How does a nanobody grip a surface made mostly of polar loops? This site on a DUF2190 family protein from Eubacteriales offers acids, amides, lysines and backbone groups, with few hydrophobic residues. A binder has to replace the water around those groups with well-placed partners of its own.

Target sequence: MAKATFIQEGKIINFTAQKEIAYNDIVPIGNCVGVAAESIRVGSTGGVRMTGVYEMPAAAETMDVGDTLYWDNDNNYVTKTKGELTCIAGIAVSKKAGSGAGTVYCRIG

Starting nanobody: EVQLVESGGGVVQPGGSLRLSCVASRIDLEYQPMAWYRQTPGNQRDWLATIDFNGDTNYADSVKGRFTVSRDNAKNTVYLQMNSLRPEDTALYYCRDKNYSYWGQGTLVTVSS

Here is the predicted structure of the unmutated complex.
């Protein structure tokens, strides 16, 4: 029977940047995202938030609470459309009208 | 100085096959979602296939069933197996690290009748 050992809370992890990261940047990590807790220079290690609800730029799509949102790193918004995308940002926890660009509250983690 | 280097391109007859390779240096591909794109002159790069962090794959409709993306973490290499090639598959093929947006230099595939 496998067991786990507690290491840390996990709300913020240490992340070594491969590109410059600014405070509050949405940072793709593997198949998920984090939100930078500080500015991080290339090659340096800094804090990235791995949980929480964040207001994020969103595609011109209707979004409802519970929708799975993907991070579009090229267009810098969240979208319901997976297409070529690999990062799941999280789920929508607010509604967004589909008539234009805007924001949505996204719970990451 | 992350580098992605594509290889395996060449000239092939319609119906033929090629396997493209993308070897990475100074980045571990095991932890990165990777993708293949292609580009014809005067056009934007078209997405073809993605292999994500968990090894799950996804394909554009135009290549689904003909192309297969795979990864060999021990060799730090991503592959694109291309079968049943058609003249319209003629293009410059690129691999890409999706999270950091590093691109390779491309490898040319020519499918000529």
């Amino acid at each position: 029977m496998a067991k786990a050992t507690f290491i840390q809370e996990g709300k913020i992890i240490n992340f070594t940047a491969q590109k410059e990261i600014a405070y509050n940047d949405i940072v793709p990590i593997g198949n998920c995202v984090g939100v930078a807790a500080e500015s991080i220079r290339v090659g340096s290690t800094g804090g990235v938030r791995m949980t929480g609800v964040y207001e994020m730029p969103a595609a011109a799509e209707t979004m409802d609470v519970g929708d799975t949102l993907y991070w579009d790193n090229d267009n810098n918004y969240v979208t319901k459309t997976k297409g070529e995308l690999t990062c799941i940002a999280g789920i929508a926890v607010s509604k967004k009208a589909g008539s234009g660009a805007g924001t949505v509250y996204c719970r990451i983690g | 100085e992350v580098q992605l280097v594509e290889s395996g391109g060449g000239v092939v007859q319609p119906g033929g096959s090629l396997r493209l390779s993308c070897v990475a240096s100074r980045i571990d591909l095991e932890y990165q979602p990777m993708a293949w794109y292609r580009q014809t002159p005067g056009n934007q790069r078209d997405w073809l296939a993605t292999i994500d962090f968990n090894g799950d794959t996804n394909y554009a409709d135009s290549v689904k069933g003909r192309f297969t993306v795979s990864r060999d973490n021990a060799k730090n290499t991503v592959y694109l197996q291309m079968n049943s090639l058609r003249p319209e598959d003629t293009a410059l093929y690129y691999c890409r690290d999706k999270n950091y947006s590093y691109w390779g230099q491309g490898t040319l595939v020519t499918v000529s009748s």

Residues are numbered sequentially along each chain, without an antibody numbering scheme. All structures and binding effects here are computed estimates that experiments would have to confirm.

At the start, the binder's CDR3 pairs R96 with target D74 and K98 with target E84, while N99, Y100 and Y102 reach the target's Q18, K19, P28, G30 and N73. Binder P33, T50, D52 and F53 cover target G30, N31 and T86, and binder Y37, W47 and N58 meet target G83 and E84. Every edit is to the binder, and each variant is compared with the baseline, the best design so far.

Is the Y31F+Y100V variant a poorer binder than the baseline?

Result: Yes, it is predicted to be poorer. In CDR3, Y100 rests against target Q18 and makes a backbone hydrogen bond to K19, while Y31 in CDR1 only grazes target G30. Short, branched valine may cover Q18 less well, but the variant cannot be placed reliably, so neither edit can be singled out.

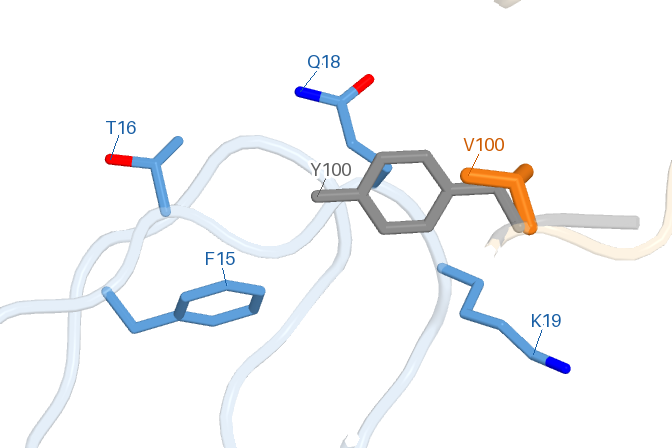
Y100V beside target Q18 and K19, with the old side chain gray, the new one orange and target residues blue. Throughout, dashed lines are the polar contacts of just the one model drawn; the text follows the consensus of the predictions, so the two can differ.

Does N99V+Y100R make the nanobody a better binder?

Result: No, a much worse one in the prediction, with no dependable binding geometry. N99 lies against target P28 and hydrogen-bonds to the G30 backbone, and valine has no polar side chain to offer there. Arginine at 100 may also be unwelcome near the positive target K19.

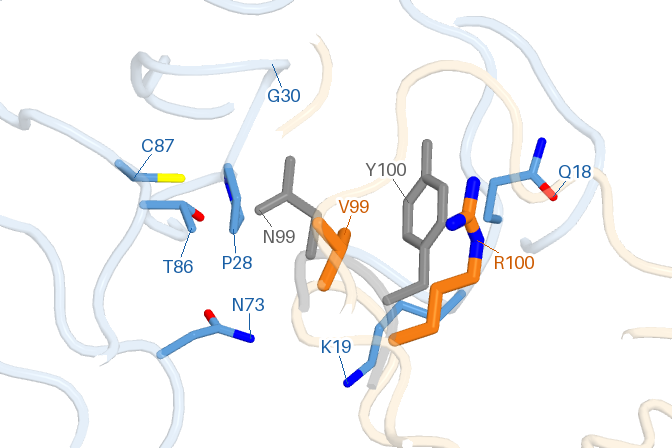
N99V and Y100R with target Q18, K19, P28, G30 and N73.

Does P33Y+N54Y represent an improvement in binding?

Result: No, a large predicted regression. P33 in CDR1 fits against target G30 and T86, whereas N54 in CDR2 only brushes N31. Tyrosine at 33 may be too bulky for that close approach, although the variant's placement is too uncertain to show it.

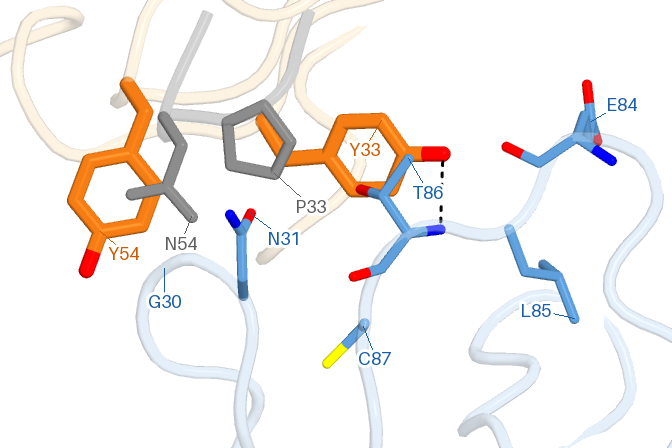
P33Y and N54Y near target G30, N31 and T86.

Will T50H+Y100D let the binder engage the target more strongly?

Result: No, far less strongly, according to the model, which finds no trustworthy arrangement. Histidine may crowd the spot where the small T50 of CDR2 meets target T86. Aspartate at 100 could in principle attract target K19, but it gives up the broad surface that covers Q18.

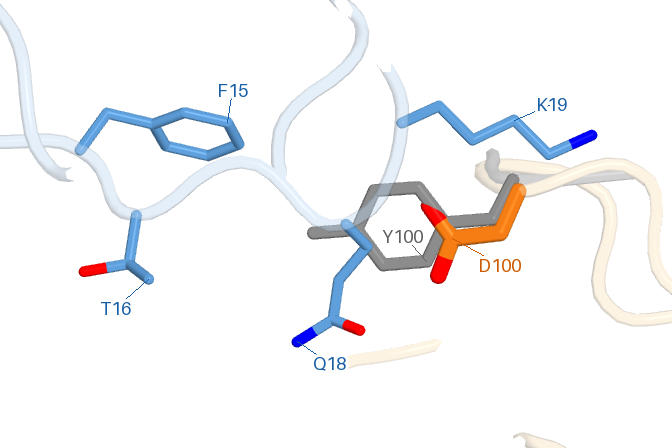
Y100D near target Q18 and K19, with the variant laid onto the earlier design's pose.

Does T50H+D52Y leave the target bound more firmly?

Result: No, far less firmly in the prediction, and the binding mode is unresolved. In CDR2, D52 hydrogen-bonds to target N31 and, like T50, touches T86. Two rings in place of these compact polar residues plausibly overfill the space and disrupt that bond.

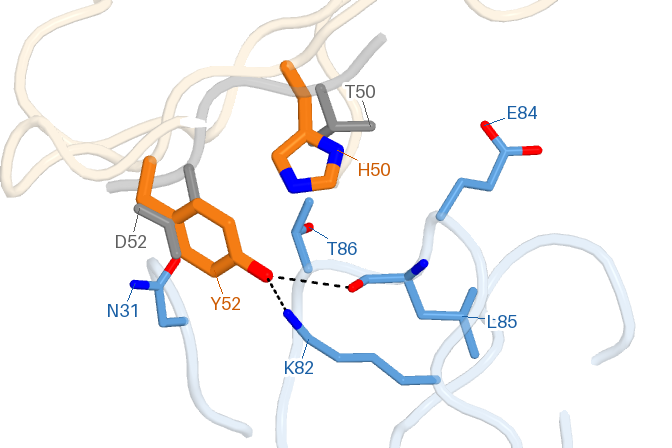
T50H and D52Y with target N31, E84 and T86.

What is the expected binding outcome of Y31F+K98R?

Result: Likely much improved. K98 forms a salt bridge with target E84, whereas R98 bridges to D74 and hydrogen-bonds to N73 through both side chain and backbone. Arginine's broad guanidinium group can serve several partners at once. F31 makes no lasting target contact, so K98R is the likelier cause, though it is not tested alone. Both edits enter the baseline.

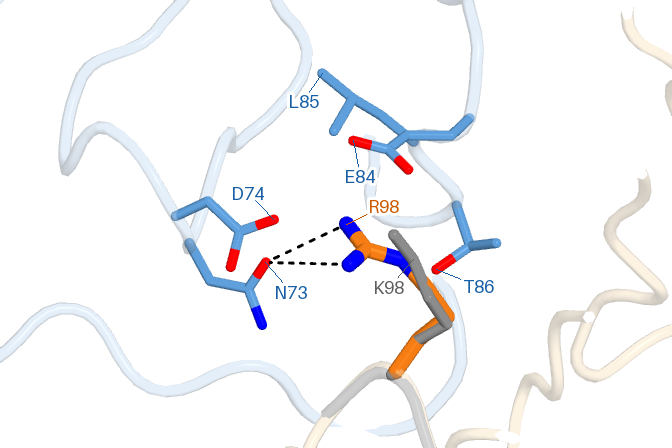
K98R among target N73, D74 and E84.

Is the P33E+R98H variant a poorer binder than this new baseline?

Result: Yes, it is predicted to be far poorer, and it has no well-defined position on the target. Histidine is shorter than arginine and mostly neutral, so it probably cannot keep the salt bridge to target D74. Glutamate puts a charge where P33 makes a nonpolar contact with target T86.

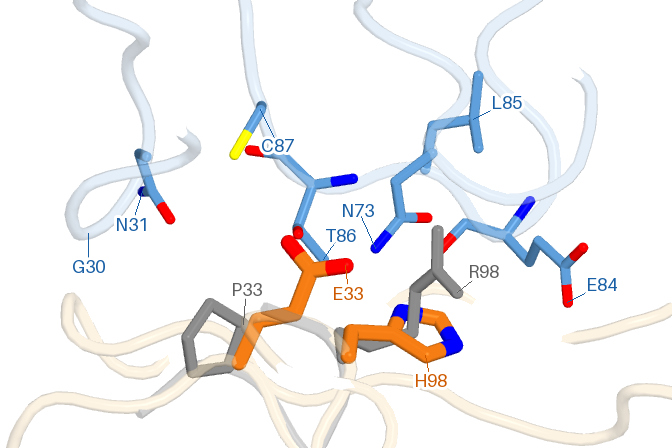
P33E and R98H near target G30, N73, E84 and T86, with the variant laid onto the earlier design's pose.

Does P33Y+F53L make a better binder?

Result: No, a much worse one is predicted. F53 in CDR2 lies against target G30 and N31, with a backbone hydrogen bond to N31 that leucine could in principle keep. No reliable complex emerges, as with the earlier P33Y variant, which casts suspicion on the tyrosine without clearing F53L.

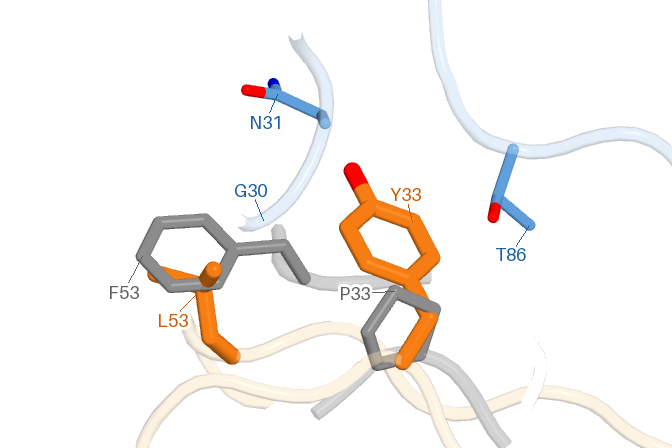
P33Y and F53L beside target G30, N31 and T86.

Does Y100P+Y102T represent an improvement?

Result: No, a large computed regression, with the docking left uncertain. Proline lacks a backbone NH and restricts the loop, which may disturb position 100's backbone bond to target K19. Threonine probably cannot replace the Y102 ring that lies along the same lysine.

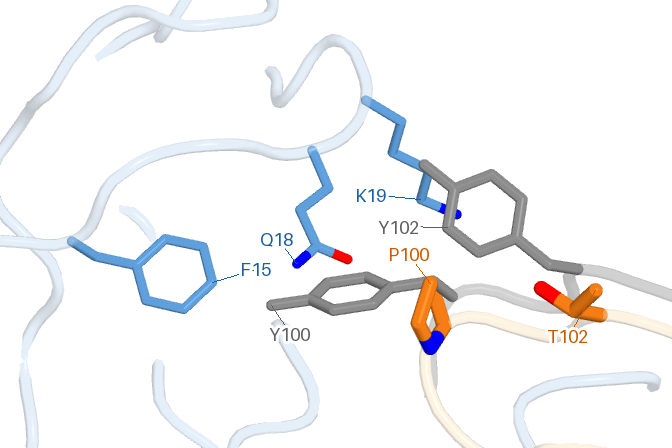
Y100P and Y102T with target F15, Q18 and K19.

Will R96K+N99G let the binder engage more strongly?

Result: No, the predicted engagement is far weaker, and no dependable fit is found. Lysine keeps the charge of R96 but may miss the geometry of its salt bridge to target D74. Glycine removes the side chain that meets target P28 and G30, and may loosen CDR3.

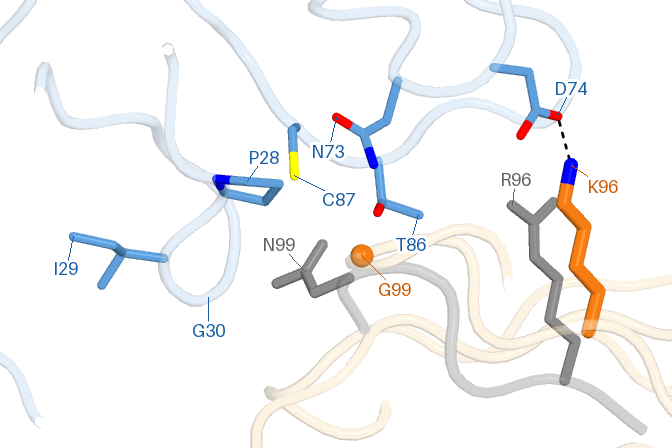
R96K and N99G near target P28, G30 and D74.

Does N54S+S101F leave the target held more firmly?

Result: No, far less firmly in the model. Both positions start with only glancing contacts. S54 now hydrogen-bonds to target N31, F101 in CDR3 presses against target N73 and D74, and binder R98 gains a salt bridge to E84. These added contacts do not explain the loss, though a nonpolar ring beside charged D74 could carry a desolvation cost.

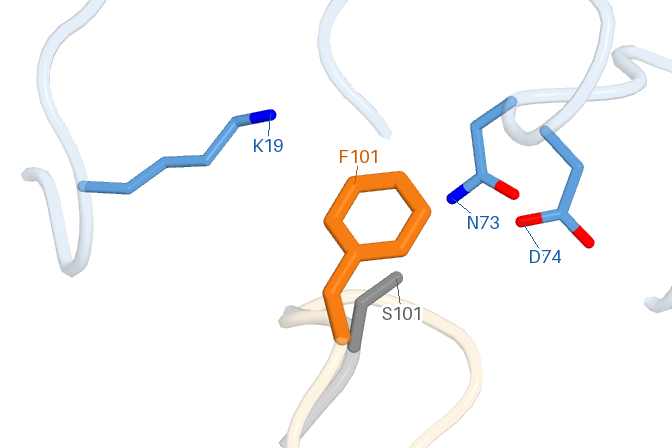
S101F beside target K19, N73 and D74.

What binding outcome is expected from Q32N+F53I+G55S?

Result: Likely improved. I53 keeps phenylalanine's contacts with target G30 and N31, including the backbone bond. Positions 32 in CDR1 and 55 in CDR2 have no steady hold on the target before or after. Elsewhere, binder R96 and R98 both gain salt bridges to target E84, perhaps through a subtle change in seating. No single edit can be credited, and all three join the baseline.

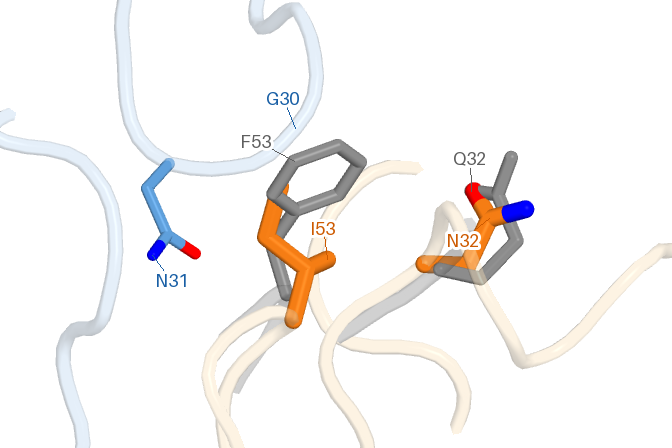
Q32N and F53I with target G30 and N31.

Is the T50F+R98L variant a poorer binder than the baseline?

Result: Yes, far poorer by prediction, with no credible bound arrangement. T50 by now hydrogen-bonds to the target E84 backbone, and R98 links target N73, D74 and E84. The replacements have neither hydroxyl nor charge, so they probably leave this polar patch short of partners.

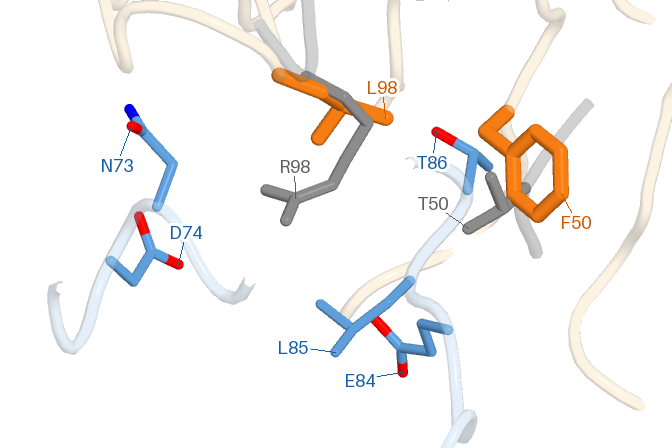
T50F and R98L among target N73, D74, E84 and T86.

Does T50R+I53P+Y100F make a better binder?

Result: No, a much worse one in the model, and its orientation is uncertain. Arginine may be too long for T50's place beside target E84 and T86, despite the favorable charge. Proline could distort the backbone that bonds to target N31. Y100F only removes a hydroxyl, but its effect cannot be separated from the others.

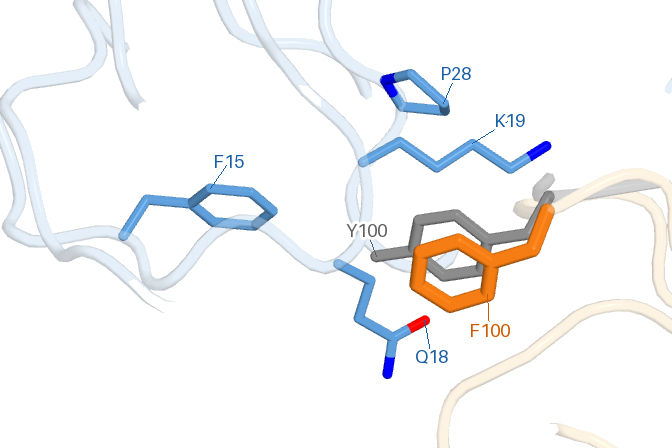
Y100F near target Q18, K19 and P28, with the variant laid onto the earlier design's pose.

Does I27V+R96N+Y100L represent an improvement?

Result: No, a predicted regression. L100 preserves tyrosine's contacts with target Q18 and K19, and position 27 in CDR1 still just skims Q18. N96, however, loses the salt bridges to target D74 and E84. Binder R98 also loses some hydrogen bonding and Y37 its packing against E84, while N99 regains a backbone bond to N73. The missing charge at 96 seems the likeliest cause.

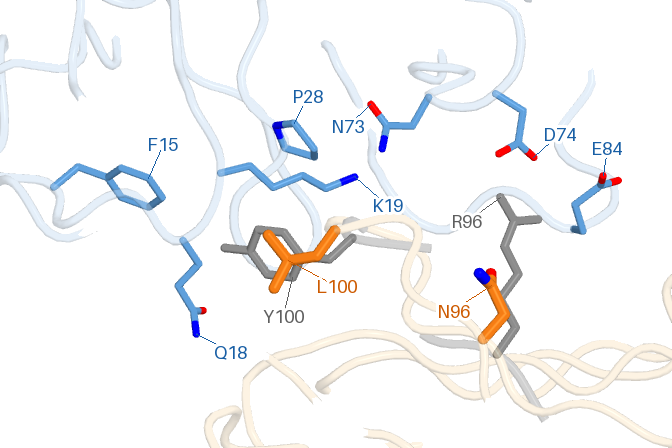
R96N and Y100L with target Q18, K19, D74 and E84.

Will N32E+Y100L let the binder engage more strongly?

Result: Yes, more strongly, the model predicts. L100 again sits against target Q18 and keeps the backbone bond to K19, so this position needs no aromatic ring. E32, like N32, has no persistent target contact, and the unchanged contacts do not explain the gain. The outcome does suggest that Y100L was not the main problem in the preceding variant. Both edits are carried forward.

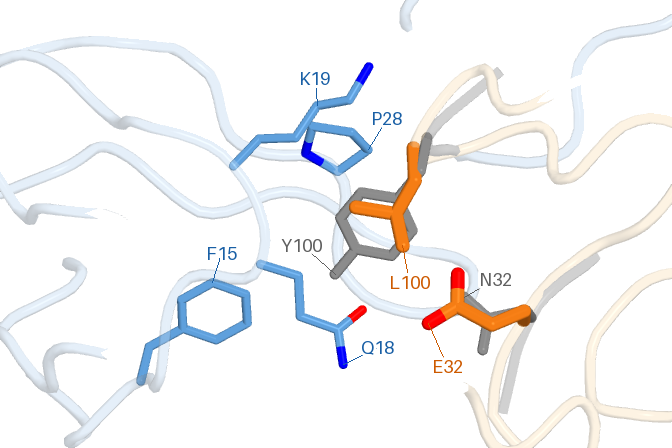
N32E and Y100L with target Q18, K19 and P28.

Does I27W+R98P leave the target bound more firmly?

Result: No, far less firmly in the prediction. Despite its size, W27 still only brushes target Q18. P98 retains the backbone bond to target N73 but loses all of arginine's side-chain bonds to N73, D74 and E84. Binder R96 also loses its bridge to E84, and framework Y37 and W47 lose packing, suggesting that R98 helps organize the whole patch.

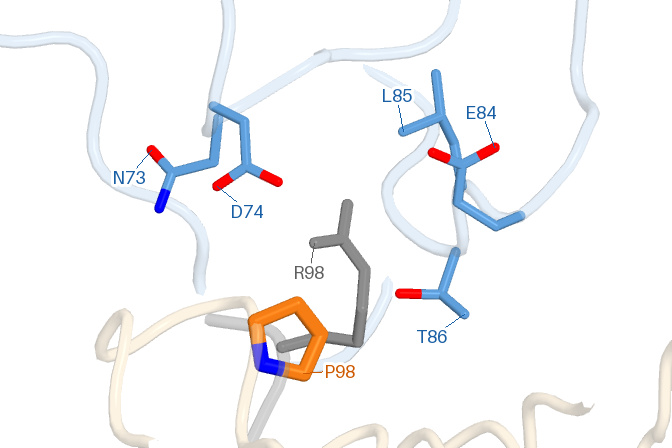
R98P beside target N73, D74 and E84.

The best design overall carries Y31F+Q32E+F53I+G55S+K98R+Y100L relative to the start. It is predicted to bind far better, and its interface is modelled with confidence.

Final nanobody: EVQLVESGGGVVQPGGSLRLSCVASRIDLEFEPMAWYRQTPGNQRDWLATIDINSDTNYADSVKGRFTVSRDNAKNTVYLQMNSLRPEDTALYYCRDRNLSYWGQGTLVTVSS

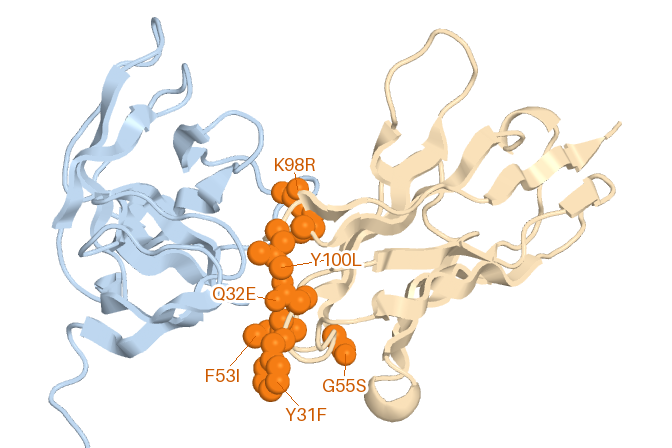
The final complex, with the target pale blue, the binder pale orange and side chains that differ from the start as orange spheres.

What does this target want from a binder? The predictions favor arginines at binder positions 96 and 98, paired with target D74 and E84, with R98 also bonding to N73. Framework Y37 and W47, together with N58, support the neighboring G83–E84 loop, though they are never varied. Around target G30, N31 and T86, the favored residues are compact P33, small polar T50 and D52, and a hydrophobic residue such as isoleucine at 53 with its backbone free to bond. CDR3 completes the interface with N99 at target P28 and G30, leucine or tyrosine at 100 against Q18, and Y102 along K19.

Because the edits come in groups, the cautions are inferences. The predictions argue against replacing either arginine, putting bulky or charged residues at 33 or 50, introducing proline at 53, 98 or 100, and placing a charge or short side chain at 100. They also discourage adding a ring beside target D74 merely to gain contacts.